# Editing a nanobody against an ABM domain-containing protein

The target was an ABM domain-containing protein from Actinomycetes.

Target sequence: MIRIRGELVCADAAESDAVDHHLPEHAERTRAEPGCLAFEVVPTADPLVWRVDELFRDDDAVGAHRERMDGSAWARATAGIERRYAQVVTEAETG

Starting nanobody, numbered sequentially along the chain: EVQLVESGGGLVKPGGSLRLSCAASGRTFSLLELAWFRQAPGKEREFVSAIYVLGKTKYADSVKGRFTISRDNAKNSLYLQMNSLRAEDTAVYYCAASEIHFFIPNENYVRYWGQGTLVTVSS

Predicted structure:
């Protein structure tokens, strides 16, 4: 399993509004991907900072997610937003 | 912020080899998706190769089997080994970096660009 954790760090309210506006559809589509096991992008106490926590089945699932995002409204609206990833790790499945 | 500086370009005869390097500074290099793009005179910039955070690689069809991308996280460096060079490989080569979620062959998702290094393949 591939775990991705980090933050979206918006430069201003316009960037944060773009996250808020496009997130519902982005989250729905991401959770519908066969290889997406968990997906969260949630606000923090700082109105410009969003916490990201995602889990994918394997590296191929991460690749499929990238391809689905290509050209999406989410990708176009948020591509300029700083991403501060704290962790990208391979996790063993817990049985 | 990340700064990227390419080196290793030059003049080489067809069939020859070159190794490009890209030194990165700034943010944590090991968490970046990395790529090489190139732009021939009068042409649009095109994807050459990518290497993702967990090591998976991707190549444009035109360079598969001839070019090898690699990264060294301890040295904050990205490399492109170019073998069996052809005249059509003549271009300015750009180091590129993005965050993990993006489909790197699409240059619109590149966050950081180097200034480029010229490779000329000529008899």
């Amino acid at each position: 399993m591939i775990r991705i954790r980090g933050e979206l760090v918006c430069a201003d309210a316009a960037e944060s509004d773009a996250v808020d506006h496009h997130l519902p559809e982005h989250a729905e589509r991401t959770r519908a991907e066969p290889g997406c096991l968990a997906f969260e992008v949630v606000p923090t106490a700082d109105p410009l900072v969003w916490r990201v926590d995602e889990l994918f089945r394997d590296d191929d699932a991460v690749g499929a997610h990238r391809e689905r995002m290509d050209g999406s409204a989410w990708a176009r609206a948020t591509a300029g937003i700083e991403r501060r990833y704290a962790q990208v790790v391979t996790e063993a499945e817990t049985g | 912020e990340v700064q990227l500086v390419e080196s290793g370009g030059g003049l080489v005869k067809p069939g020859g080899s070159l190794r490009l390097s890209c030194a990165a500074s700034g943010r944590t290099f090991s968490l970046l998706e990395l790529a090489w793009f190139r732009q021939a005179p009068g042409k649009e910039r095109e994807f050459v190769s990518a290497i993702y955070v967990l090591g998976k690689t991707k190549y444009a069809d035109s360079v598969k089997g001839r070019f090898t991308i690699s990264r060294d996280n301890a040295k904050n460096s990205l490399y492109l080994q170019m073998n069996s060079l052809r005249a059509e490989d003549t271009a300015v080569y750009y180091c590129a970096a993005s965050e993990i979620h993006f489909f790197i062959p699409n240059e619109n998702y590149v966050r950081y660009w180097g200034q480029g290094t010229l490779v000329t393949v000529s008899s």

All structures, and all judgments of whether an edit strengthened, weakened or maintained binding, were computed rather than measured.

Step 1. Editing the binder's CDR3 with E to D at position 99, I to P at 100, H to L at 101 and P to E at 105 gave a predicted gain. H101 had hydrogen-bonded to target E54 and touched H65 and M69, whereas L101 lay against target I4 and H65, possibly a useful exchange of polar for nonpolar contact. Binder P100 lost target I4 but kept Y85 and V88, D99 stayed on target R83, and position 105 made no lasting contact. This design became the current lead.

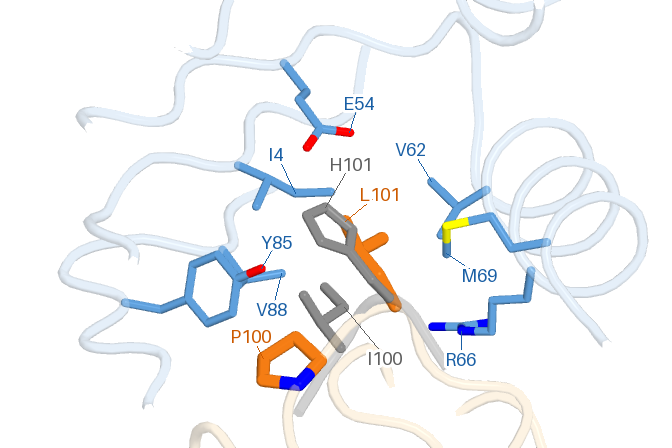
H to L at position 101 and I to P at 100 near target I4, E54 and Y85, with old side chains gray, new ones orange and target residues blue. In every panel, a dashed line is a polar contact in that particular model; some don't hold up in repeat predictions, and the text doesn't count them.

Step 2. E to D at position 33 in CDR1, L to I at 54 in CDR2 and F to L at 103 in CDR3 produced a predicted gain. The shorter acid preserved the salt bridge to target R66. Binder I54 kept target I2 and exchanged V88 for D59, while L103 covered target R66, E67 and D70 as the ring had. Binder F102 also reached target M69. The contacts singled out no cause, and all three edits were kept.

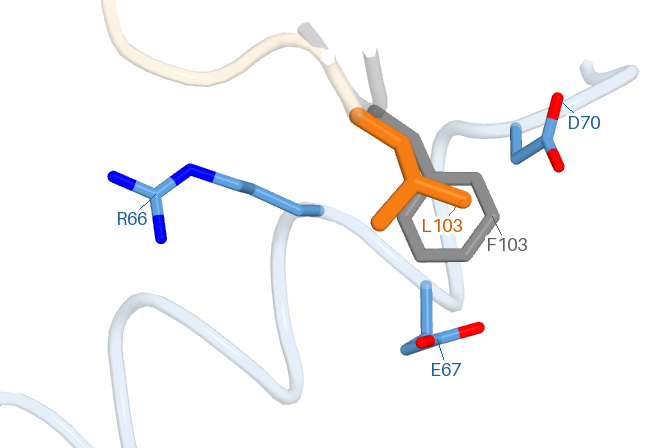
F to L at position 103 beside target R66, E67 and D70.

Step 3. L to D at position 31 in CDR1, with D to E at 99 and F to N at 102 in CDR3, caused a large predicted loss. No reliable complex emerged. In the current lead, L31 rested on target A86, Q87 and V88, and F102 on target M69, A75, A79 and R83. Polar replacements probably suited these largely nonpolar patches poorly.

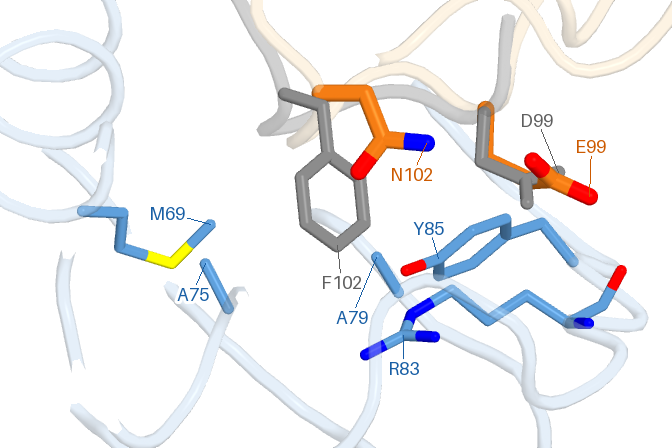
F to N at position 102 and D to E at 99, overlaid on the earlier pose near target A79, R83 and Y85.

Step 4. With L to Q at position 103 and Y to N at 109, both in CDR3, came a large predicted loss, and the binder's placement became uncertain. Y109 had hydrogen-bonded to target D70 and the G71 backbone while lying against A75 and A79. Asparagine was probably too short to do both jobs, although the other edit may have contributed.

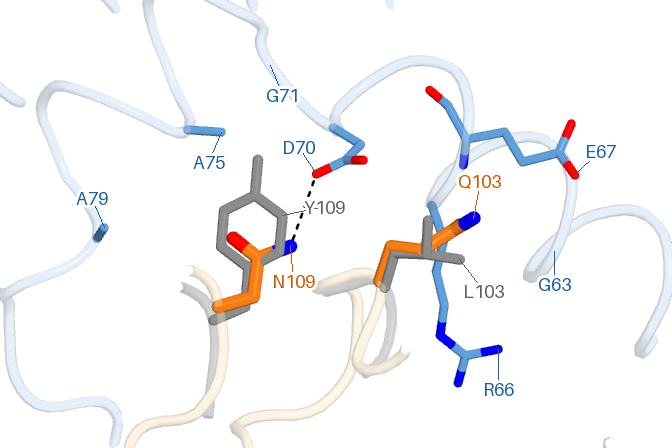
Y to N at position 109 and L to Q at 103 near target E67, D70 and G71.

Step 5. L to H at position 31, L to R at 103 and R to S at 111 led to a large predicted loss, with no dependable binding arrangement. Both leucines had supplied packing, and R111 in CDR3 had hydrogen-bonded to the backbone of target I81. Any of these interactions could have mattered.

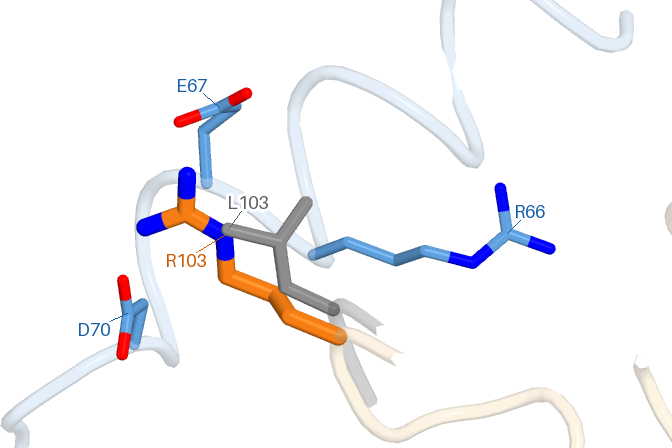
L to R at position 103, overlaid on the earlier pose beside target R66, E67 and D70.

Step 6. Combining I to L at position 54, P to I at 100, L to H at 101 and L to N at 103 gave a predicted loss. Binder H101 hydrogen-bonded to target E54 and Y85, N103 did so to target D70, and D99 gained a salt bridge to target R83. Burying polar groups costs them their bonds to water, so these additions may not have repaid the packing that position 103 lost on target R66 and E67.

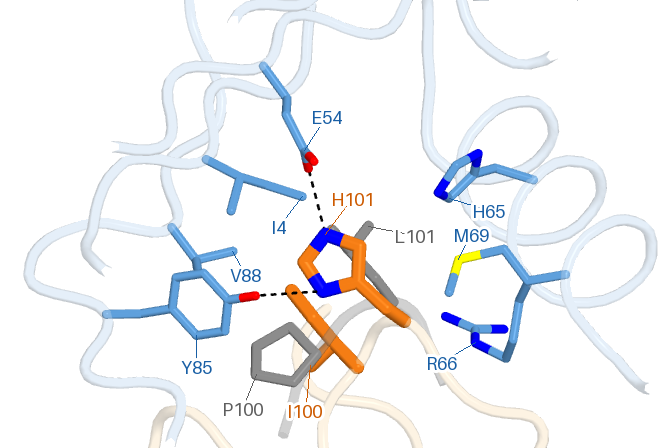
L to H at position 101 and P to I at 100 near target I4, E54 and Y85.

Step 7. Y to L at position 52 in CDR2, L to R at 101 and Y to L at 109 resulted in a large predicted loss. The binder could not be placed reliably. Y52 had rested on target R66, and L101 on target I4. A long, charged arginine may have fitted badly there, and leucine could not reproduce the tyrosine hydroxyl's hydrogen bonding at 109.

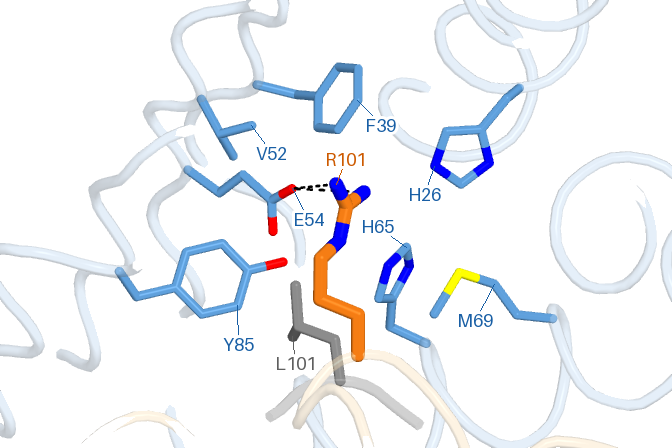
L to R at position 101 among target E54, H65, M69 and Y85.

Step 8. Y to M at position 52 and S to A at 98 in CDR3 yielded a predicted gain. M52 only grazed target R66, and position 98 had no stable target contact before or after. Elsewhere, binder L31 reached target Y85, L101 reached target E54, and P100 left target V88. These shifts did not clearly explain the result. Both edits entered the current lead.

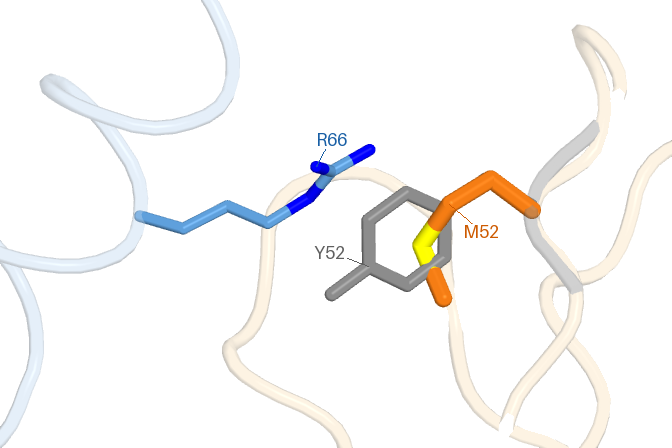
Y to M at position 52 beside target R66.

Step 9. L to I at position 31, D to E at 99, L to F at 101 and F to G at 102 brought a large predicted loss and no trustworthy model of the complex. Glycine removed the ring that had covered target M69, A75, A79 and R83, and may also have loosened CDR3. Its effect could not be separated from the others.

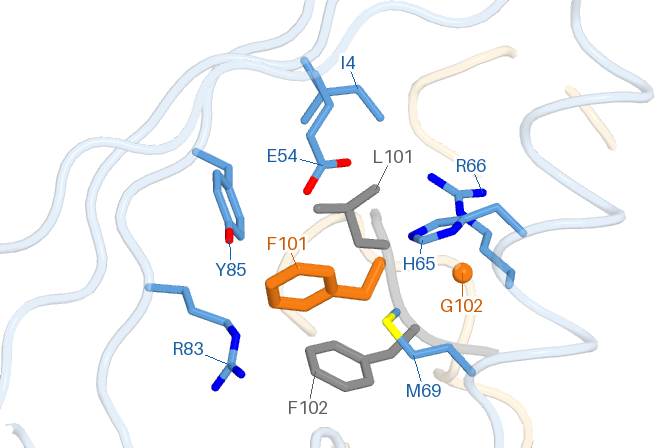
L to F at position 101 and F to G at 102 near target I4, M69 and R83.

Step 10. For K to M at position 56 in CDR2 and P to F at 100, the outcome was a large predicted loss. Neutral M56 still touched target D59 but gave up the salt bridges to D59 and D60. F100 reached target I4, V62 and V88 as well as Y85, yet lost proline's backbone hydrogen bond to target R66. Its binder neighbors D99 and L101 also lost packing, suggesting that the ring displaced the loop.

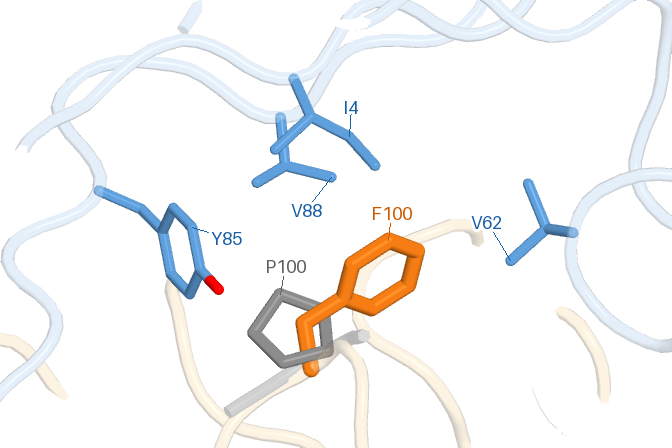
P to F at position 100 among target I4, V62, Y85 and V88.

Step 11. L to F at position 31 and P to I at 100 gave a predicted gain. F31 kept target Y85 and V88 while leaving A86 and Q87. I100 added target I4 and V88 and retained the backbone bond to R66. Binder I54 gained target I4, V62 and its own backbone bond to R66, although K56 lost its hold on target D59. Fuller nonpolar packing plausibly helped, and both edits were carried forward. The same edit at 100 had been part of the loss in step 6, with different partners.

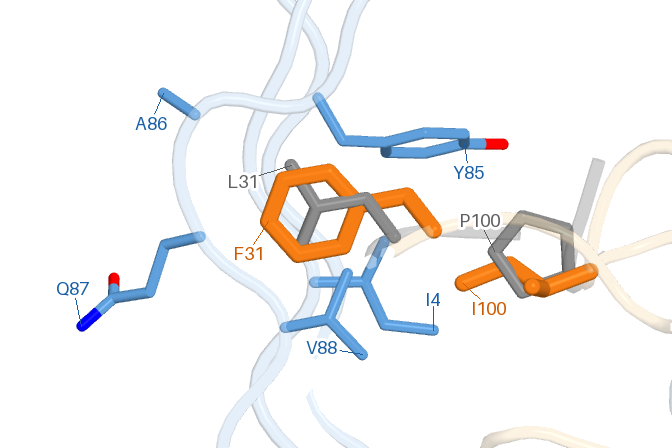
P to I at position 100 and L to F at 31 near target I4, Y85 and V88.

Step 12. D to R at position 99 and F to Y at 102 caused a large predicted loss, leaving the binding geometry uncertain. D99 had touched target R83 and hydrogen-bonded to Y85, so arginine may have brought like charges together. Tyrosine added a hydroxyl to a ring that had faced nonpolar target A75 and A79, another possible cost.

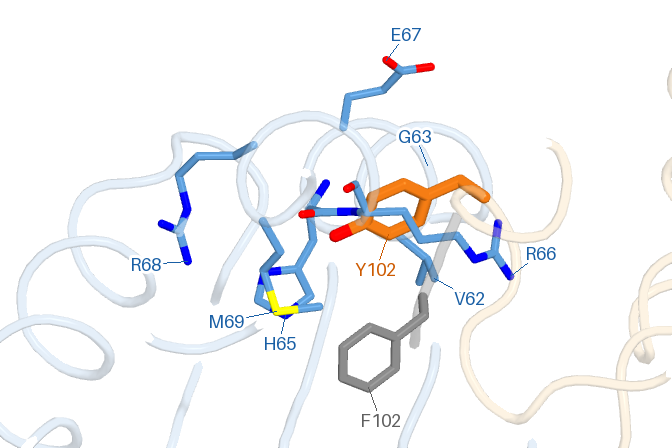
F to Y at position 102, overlaid on the earlier pose near target H65, R66 and M69.

Step 13. Pairing F to V at position 31 with L to W at 103 produced a large predicted loss, without a convincing complex. Valine may have been too small to span target Y85 and V88, or tryptophan too bulky for leucine's place against target E67 and D70.

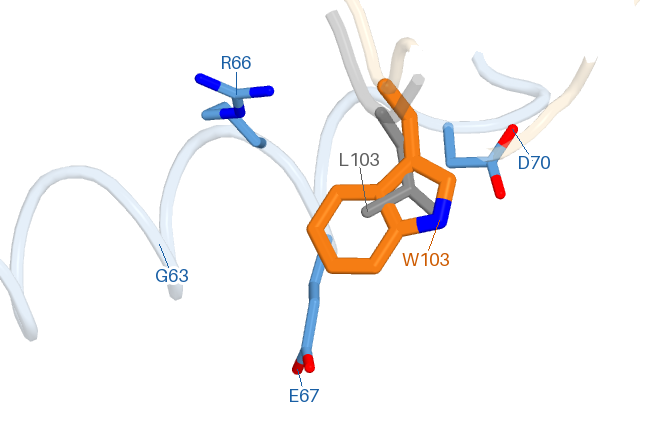
L to W at position 103 beside target R66, E67 and D70.

Step 14. L to V at position 101 and R to G at 111 ended in a large predicted loss and an unreliable placement. In the current lead, both residues only brushed the target, L101 around target I4 and H65, and R111 around target I81 and E82. Such light contacts explained little, though the edits may have altered the shape of CDR3.

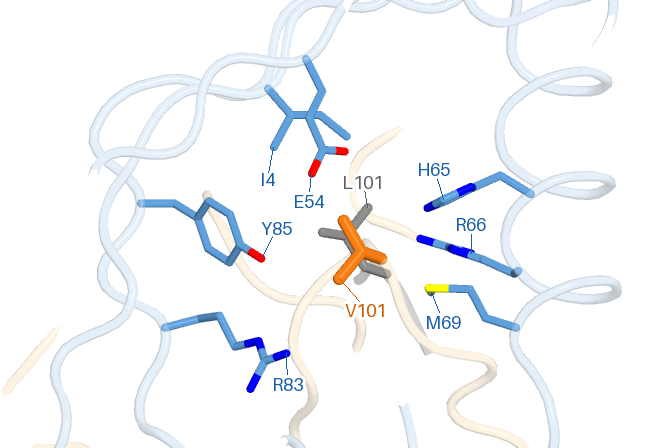
L to V at position 101 among target I4, E54, H65 and Y85.

Step 15. After M to V at position 52, L to H at 103 and R to S at 111, the design showed a large predicted loss and no well-defined binding mode. L103, against target E67 and D70, had made the only substantial contacts of the three, so its replacement was a plausible but unproven cause.

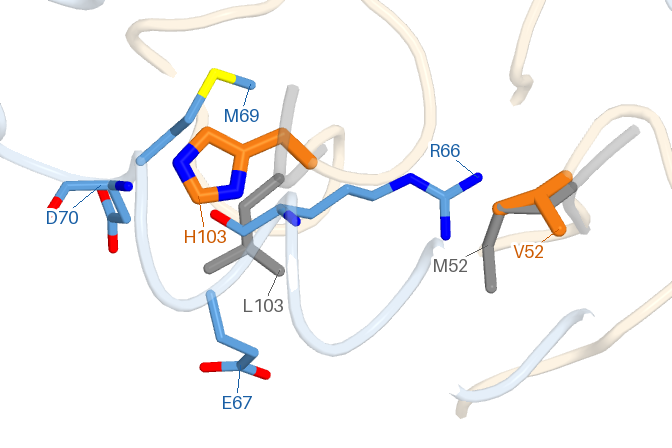
L to H at position 103 and M to V at 52, overlaid on the earlier pose near target R66, E67 and D70.

Step 16. I to F at position 54, I to M at 100, F to G at 102 and L to D at 103 gave a large predicted loss. The complex could not be modelled with confidence. Both isoleucines had covered target I4 and V88. Besides disturbing that patch, the edits removed the binder's F102 ring and put an acid where target E67 and D70 might repel it.

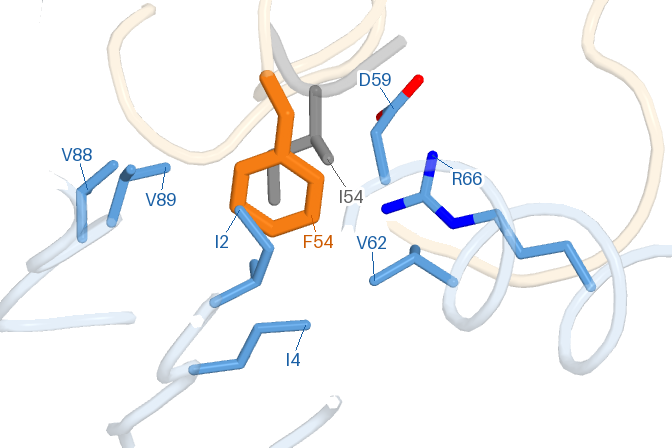
I to F at position 54 among target I2, I4, V62 and V88.

Step 17. F to G at position 31 and I to Y at 100 led to a large predicted loss. G31 scarcely reached target Y85, and Y100 left target Y85 and V88 for I2, V62 and R66 while keeping I4. Binder I54 lost target I4, V62 and its backbone bond to R66. The ring seemed to compete with I54 for space, and new contacts elsewhere did not compensate.

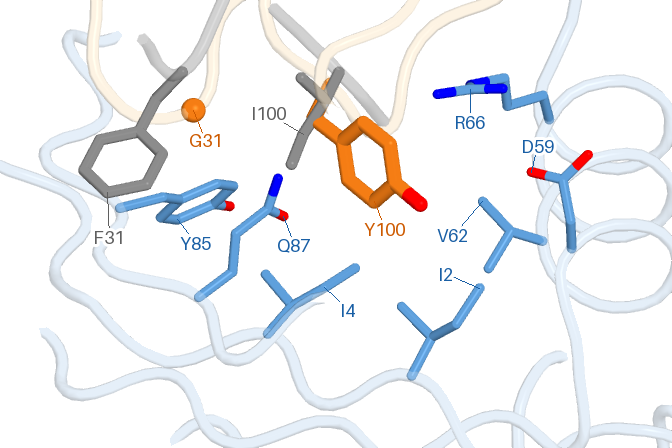
I to Y at position 100 and F to G at 31 near target I2, I4, V62 and Y85.

Step 18. L to F at position 101 and R to K at 111 registered a predicted loss. F101 pressed against target I4, E54, F56, V62, H65 and M69, far more contact than leucine had made. However, binder D99 lost target Y85, Y109 lost target A79, and K111, while bonding to the target's I81 backbone, sat near positively charged R83. These costs may have outweighed the added packing.

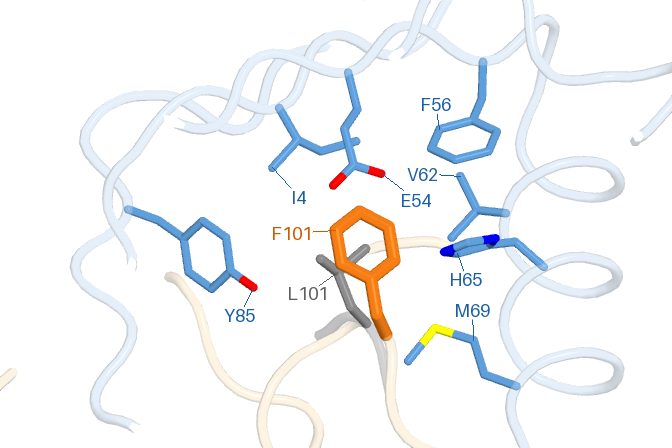
L to F at position 101 among target I4, F56, H65 and M69.

Step 19. L to M at position 101 and F to I at 102 resulted in a large predicted loss. M101 settled against target I4, F56, H65 and Y85, but I102 kept only target R83, leaving A75 and A79. Binder I54 also lost target I4, V88 and its backbone bond to R66. Filling one site again appeared to come at the expense of others.

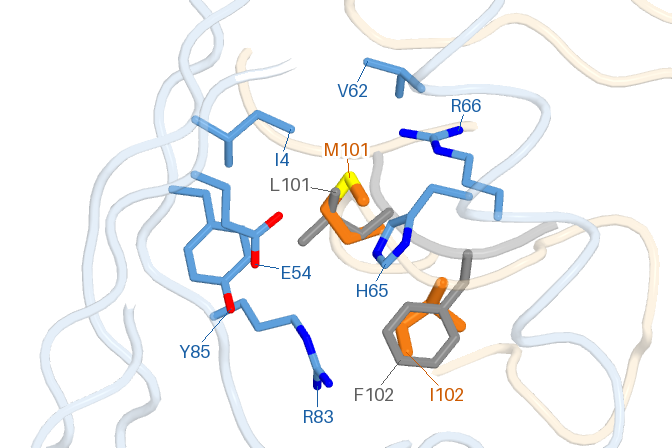
L to M at position 101 and F to I at 102 near target I4, H65, R83 and Y85.

The best design was the one from step 11, a large predicted gain over the start. It carried F31, D33, M52, I54, A98, D99, L101, L103 and E105, with the original I100 restored.

Final sequence: EVQLVESGGGLVKPGGSLRLSCAASGRTFSFLDLAWFRQAPGKEREFVSAIMVIGKTKYADSVKGRFTISRDNAKNSLYLQMNSLRAEDTAVYYCAAADILFLIENENYVRYWGQGTLVTVSS

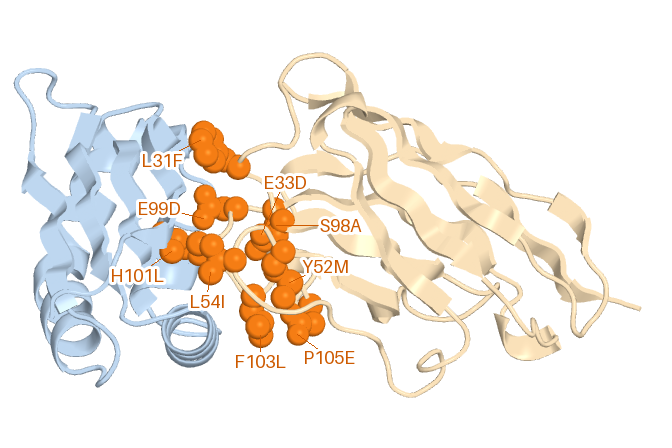
The final complex, with the target pale blue, the binder pale orange and side chains that differ from the start as orange spheres.

Because edits always came in groups, preferences at single positions remained inferences. The predictions favored branched nonpolar side chains at binder positions 54 and 100, over target I4 and V88, with F31 against target Y85 and V88. They also favored phenylalanine at 102, over target A75, A79 and R83, and leucine at 101 and 103. Polar contacts completed the interface: binder R27 with target E82, D33 with target R66, D99 with target Y85, and N106 and Y109 with target D70.

The predictions disfavored designs with an aromatic ring at 100, polar or very bulky residues at 103, or any tested replacement of F102 or Y109. They favored side chains that fitted alongside their neighbors over those that added contacts while disrupting others.